Target, an AraC-type arabinose-binding/dimerisation domain-containing protein from Burkholderiaceae: MAMPRATQGELIDVRPLGDALPGSKSVTVMRSDHLEVVRLVLPAGKHIPEHSAPGEITVQCLEGVVKFGTGTATRLMRSGDMLFLLAGEPHWLEAVENTSVLVTLYLPHGR

Starting minibinder, 79 residues: GLTNEEVYDIMKRAAQGQGDPEKIEAVKNEIRSLLRQGMSDARVLWRLYMQAVIASPADDDLLEPMYKILKRLIKEVAQ

Predicted starting complex, target first:
């Protein structure tokens, strides 16, 4: 079931899903002219192959364990780890455990 | 616009070599609409790919070919 995206000023709960994680779906939690935020839910073994974003991103591991690969390194991210990438930087993800991550995309020119 | 599930289902069939021309045209029409709104090719790709990623099941193994097909469709529309 799709949840409505948050409006300006509303609280978005980004706490770990915990016991609810295995049954949860990924969701775009908000979108504005310059920002897009997605919670990705990645079951253990889920692989998102190499791709790039049109703007700068942060990736924050909220729970679980995920491998995050770039052209220069592979990082093991755990709860509380965050990284960022500049626009166009190729990257991939692979969940080692059931994981949720929060991805924030910044679009400096909007739309 | 197309839902996450619609994008995923259309792109999965295309990745399997079983694409429906009518539904692929619907994806191309969405691409045209987004480009007319002023989005760059890269933003259109991100939007549609993320829709597919969000809808994809845990055992999906076709995201890579879907990404390549989306890139090709965007190039076709943008020319």
């Amino acid at each position: 079931m799709a949840m409505p995206r948050a409006t300006q000023g509303e609280l978005i709960d980004v706490r770990p899903l915990g016991d609810a994680l295995p049954g949860s779906k990924s969701v775009t939690v908000m979108r504005s002219d310059h920002l897009e935020v997605v919670r990705l839910v990645l079951p253990a073994g889920k692989h998102i192959p190499e791709h790039s974003a049109p703007g700068e991103i942060t990736v924050q591991c909220l729970e679980g364990v995920v491998k995050f690969g770039t052209g220069t390194a592979t990082r093991l991210m755990r709860s509380g780890d965050m990284l960022f990438l500049l626009a166009g930087e190729p990257h991939w993800l692979e969940a080692v455990e059931n994981t949720s991550v929060l991805v924030t995309l910044y679009l400096p020119h909007g739309r | 616009g197309l839902t996450n599930e619609e994008v995923y289902d259309i792109m999965k069939r295309a990745a399997q070599g079983q694409g429906d021309p009518e539904k692929i045209e619907a994806v191309k029409n969405e691409i045209r609409s987004l480009l007319r709104q002023g989005m760059s090719d890269a933003r259109v790709l991100w939007r549609l790919y993320m829709q597919a990623v969000i809808a994809s099941p845990a055992d999906d193994d076709l995201l890579e070919p879907m990404y390549k097909i989306l890139k090709r469709l965007i190039k076709e529309v943008a020319q």

The site combined target strand residues, including V38, K46, I48 and L105, with loops, notably P49 to P54. Binder helix 3 lay across it from A42 to I54, the following loop met target K46, and helix 4 rested on target P49 and H51. All structures and outcomes here were computed, and none was checked by experiment.

## Step 1: Q37I, A58L, L63V, E64I

Against the starting baseline, these swaps were predicted to make a far poorer binder. In the binder loop, L58 traded target P43 for G45 and K46. V63 and I64 stayed on target P49, and position 37 remained outside the interface. No single cause stood out, and the baseline was retained.

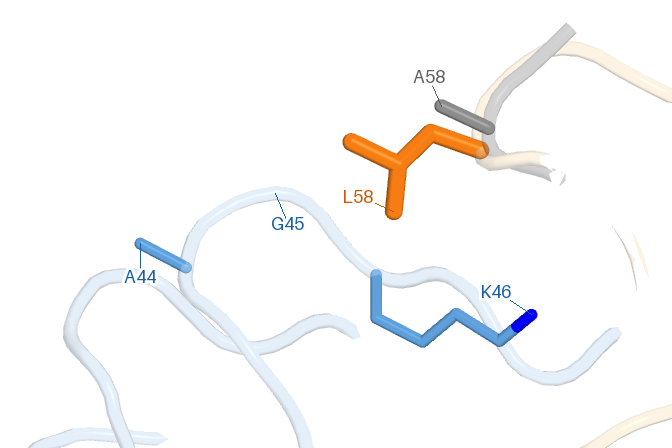
A58L near target A44, G45 and K46, with the old binder overlaid on the new pose, the old side chain gray, the new orange and target residues blue. Only one of the repeated predictions is pictured each time, with dashes for its possible hydrogen bonds; some don't hold up in repeat predictions, and the text doesn't count them.

## Step 2: Y49F, I54L

With this helix 3 pair, the variant was expected to surpass the baseline in binding. Y49 had touched only target H51, whereas F49 also reached I48 and P49, a nonpolar patch that may suit a ring without a hydroxyl. L54 kept target S26 but lost V38. Both swaps were carried forward, their contributions unresolved.

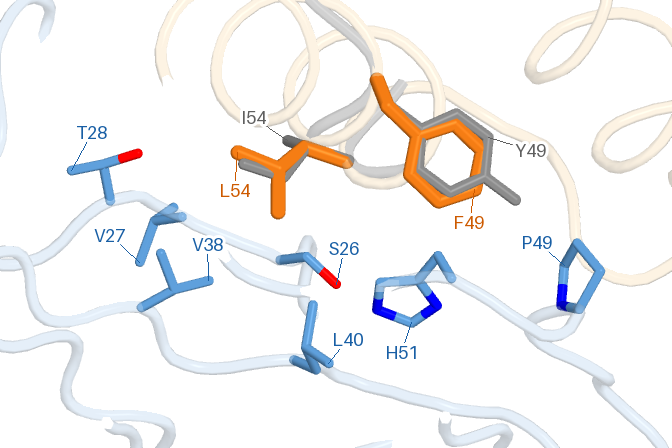
I54L and Y49F with target S26, V38, P49 and H51.

## Step 3: R43L, R47H, A52V, G58 replacing A58

Grafting these on improved the modelled grip. L43 kept the arginine's contacts with target P54, L107 and R111, while H47 removed a positive charge close to target R31. Less repulsion from these arginines was a plausible reason. V52 made no lasting target contact, and G58 only grazed target P43 and K46. All four joined the baseline.

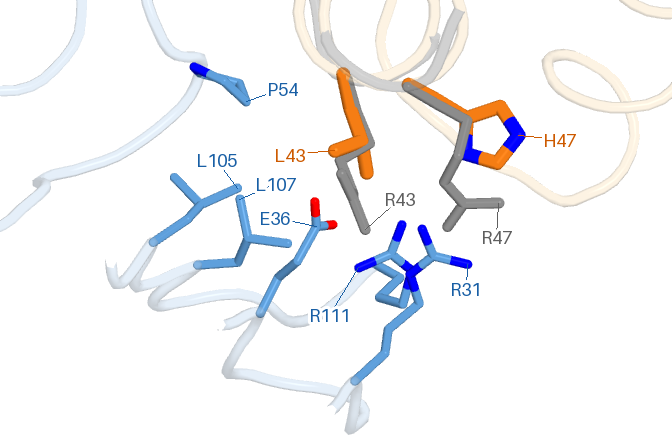
R43L and R47H with target R31, P54, L107 and R111.

## Step 4: L54N, D60S

This pair was predicted to leave a weaker binder than the baseline. L54 had by now rested on target S26 and V27; N54 hydrogen-bonded to S26 but left V27. S60 bonded to the backbone of target H47. The new bonds perhaps failed to repay the cost of shedding water, and neither swap was kept.

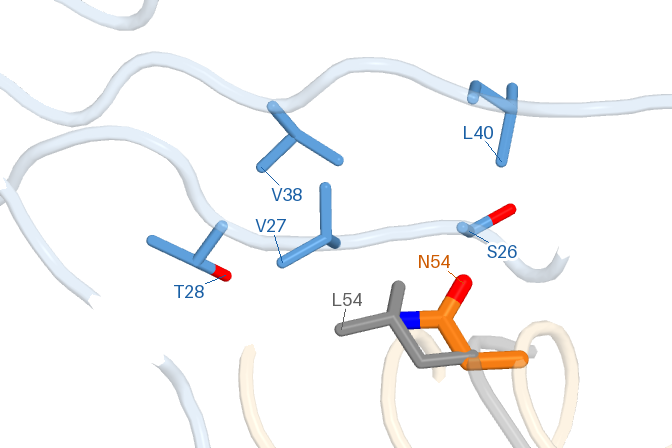
L54N beside target S26, V27 and V38.

## Step 5: A42S, L43H, M50W, D60S

Given these swaps, binding was expected to fall far short of the baseline. S42 drew back from target P54, H43 kept the leucine's partners, and W50 extended from target V38 to L40. Binder W46 lost its hydrogen bond to target E36, possibly disturbed by its new neighbours. The set was dropped.

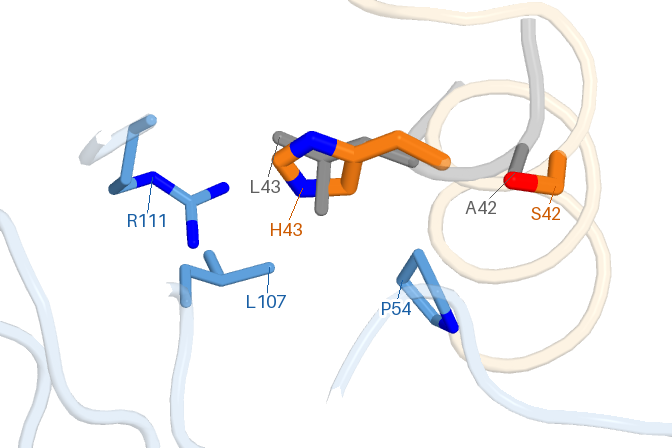
L43H and A42S with target P54, L107 and R111.

## Step 6: F49Y, L54Y, G58I, E64K

Adding these greatly loosened the predicted grip. Y49 gave up target I48 and P49, mirroring step 2. Y54 gained target V38, L40 and a hydrogen bond to T28, but binder M50 lost V38, suggesting crowding. I58 met target P43, and K64 stayed on target P49. The baseline stood.

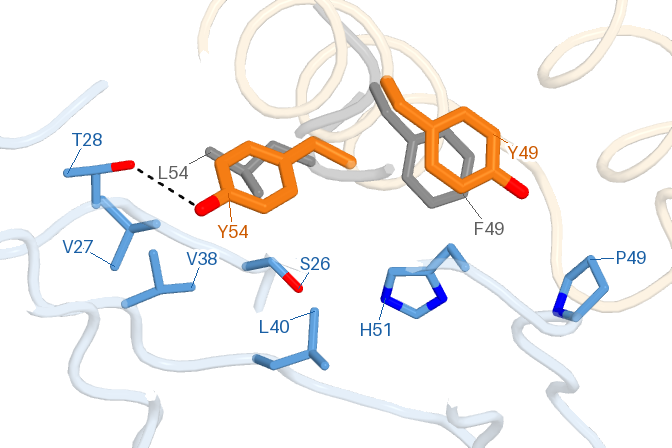
L54Y and F49Y with target T28, V38, L40, P49 and H51.

## Step 7: W46I, D60W

Relative to the baseline, the pair gave a much poorer predicted binder. W46 had spanned target H51, A53, P54 and L105 while hydrogen-bonding to E36. Isoleucine, smaller and lacking the ring NH, reached only P54. That loss probably outweighed the packing of W60 against target P43 and K46. Both were discarded.

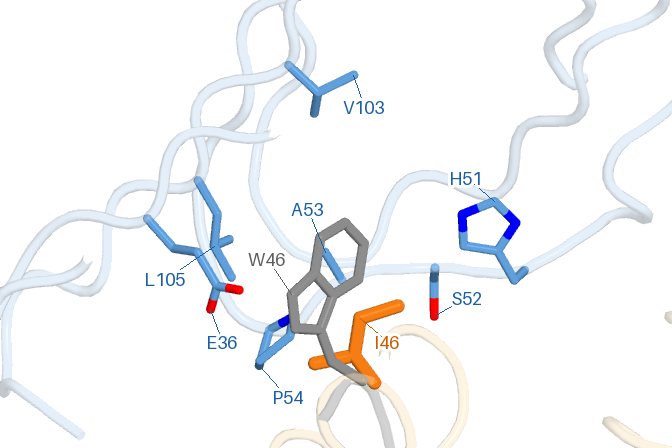
W46I among target E36, H51, A53, P54 and L105.

## Step 8: D61N, L62D, I74V

This variant was expected to bind better than the baseline. In the binder loop, D61 had lacked a steady partner; N61 hydrogen-bonded to the backbone of target G45 and H47 and lay against K46 and H47. An amide can donate hydrogen bonds where a carboxylate cannot, which may explain the gain. D62 and V74 stayed off the target, though indirect effects remained possible. All three were adopted.

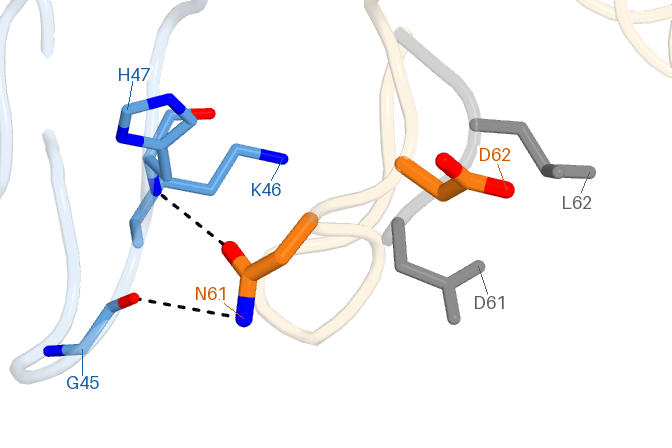
D61N and L62D with target G45, K46 and H47.

## Step 9: A42F, L43E, M50Y, D60Y

Placed on the new baseline, these weakened the computed hold. F42 spread onto target S52, A53 and G88, Y50 moved from target V38 to L40 and H51, and Y60 kept its backbone bond. However, E43 left target L107 and R111, and binder W46 lost target E36. Those losses apparently mattered more, and the set was rejected.

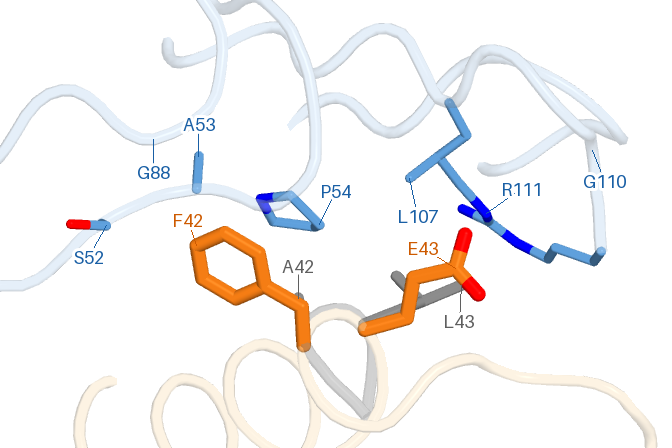
L43E and A42F with target S52, P54, G88, L107 and R111.

## Step 10: L54I, P65E

The predicted result was a poorer binder than the baseline. I54, branched nearer the backbone than leucine, held target S26 but not V27. E65 in helix 4 found no partner. The binder loop's hydrogen bonds also shifted, with N61 losing target G45. Neither swap was retained.

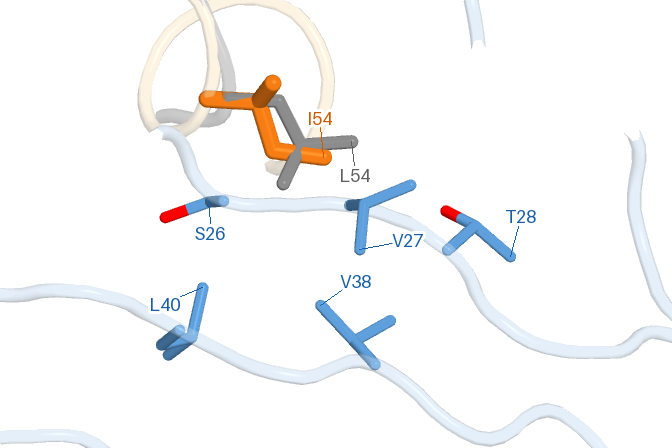
L54I beside target S26, V27 and T28.

## Step 11: V53W, N61L

With these swaps, expected binding fell well below the baseline. W53 reached beyond target I48 to L40 and L42. L61 still touched target K46 and bonded to H47 through its main chain, but lost G45. Either the missing amide or the added bulk could have been responsible. The baseline held.

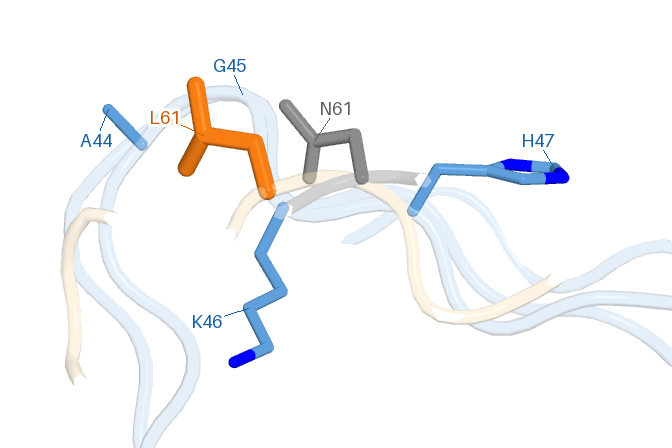
N61L with target G45, K46 and H47.

## Step 12: A42G, L43F

Introducing this pair loosened the modelled grip. G42 scarcely reached target P54, and glycine also tends to destabilise helices. F43 kept the leucine's partners, but the bond from binder W46 to target E36 disappeared again. Both swaps were set aside.

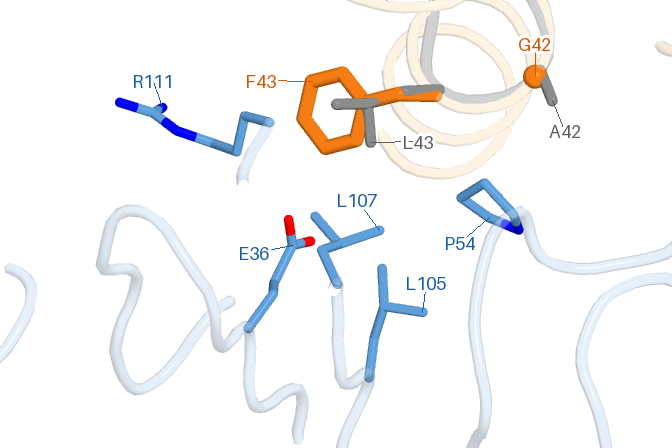
L43F and A42G with target E36, P54, L107 and R111.

## Step 13: S40T, Q51M, L54I, P65E

Compared with the baseline, these were predicted to yield a weaker binder. T40, M51 and E65 made no stable target contact. As in step 10, I54 lost target V27 and N61 lost target G45, pointing to the shared swaps without separating them. Nothing was carried forward.

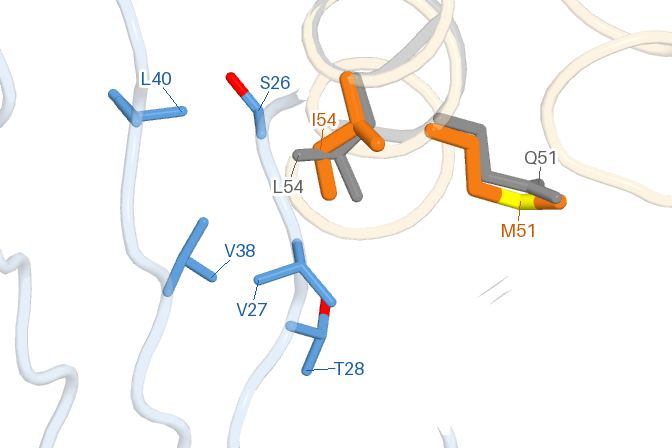
L54I and Q51M with target S26, V27 and V38.

## Step 14: F49R, V53E, S56N, L63P

The variant was expected to trail the baseline badly in binding. R49 left target I48 and P49. E53 formed a salt bridge with target K46, but binder positions 56 and 57 lost their hydrogen bonds to that lysine. P63 stayed on target P49. Charges probably suited the nonpolar patch poorly, and the set was dropped.

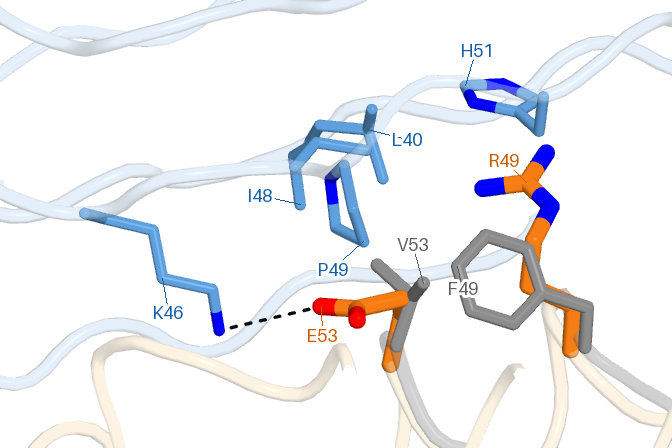
F49R and V53E with target K46, I48, P49 and H51.

## Step 15: L43F, N61S, Y67N

Grafting these on sharply weakened the predicted hold. S61, perhaps too short, lost all the asparagine's contacts, and N67 only brushed target H51, where the tyrosine had packed. F43 kept its partners, but binder W46 again lost its hydrogen bond to target E36. The baseline was unchanged.

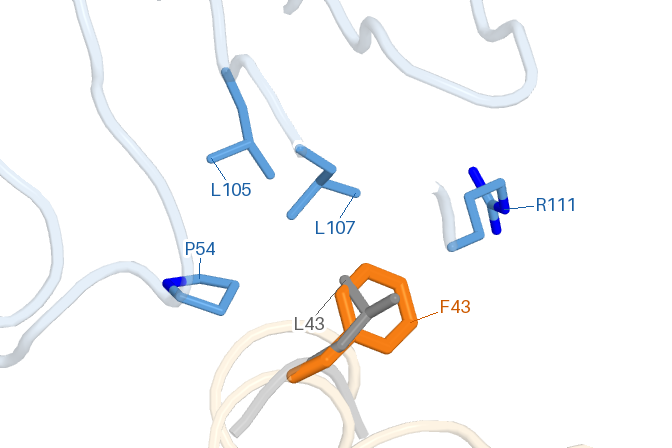
L43F with target P54, L105, L107 and R111.

## Step 16: A42G, M50Q, L54N, Y67I

Against the baseline, these swaps were predicted to leave a far weaker binder. Packing thinned at every changed position: G42 at target P54, Q50 at target V38, N54 at target S26 and V27, and I67 at target H51. The combined loss was the likely cause, and none was kept.

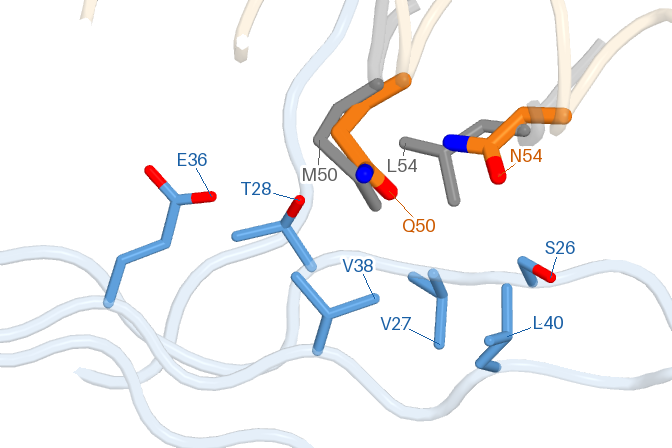
L54N and M50Q with target S26, V27, V38 and L40.

## The resulting design

The best design combined the swaps of steps 2, 3 and 8, and was predicted to bind far better than the start, through a confidently modelled interface.

Final sequence: GLTNEEVYDIMKRAAQGQGDPEKIEAVKNEIRSLLRQGMSDALVLWHLFMQVVLASPGDDNDLEPMYKILKRLVKEVAQ

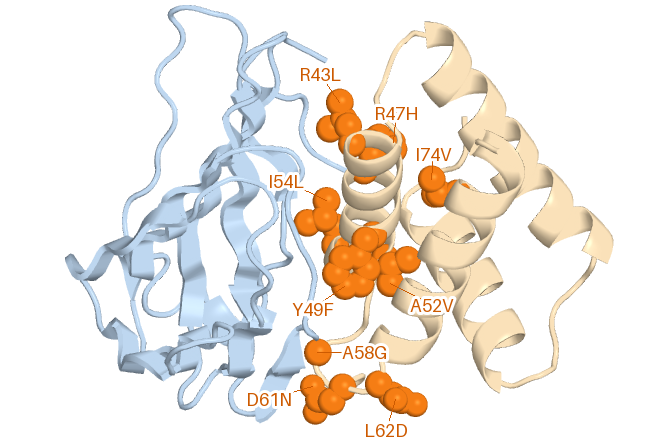
The final complex, with the target pale blue, the binder pale orange and side chains differing from the start as orange spheres.

## What the predictions favored

Helix 3 carried the interface. The predictions favored a broad ring with a hydrogen-bond donor at binder W46, reaching target E36, and a nonpolar ring at F49, over target I48, P49 and H51. Around these sat small to medium nonpolar side chains: A42, L43, M50, V53 and L54. In the binder loop they favored an amide at N61 for the target backbone, with S56, P57 and D60 bonding to target K46. In helix 4, Y67 covered target H51.

Because swaps always came in groups, these preferences were inferences. The predictions argued against arginines near target R31 and R111, charges beside target I48, and shrinking binder W46 or Y67. They also disfavored polar or bulky aromatic replacements at binder positions 42, 43, 50, 53 and 54, even where those added contacts.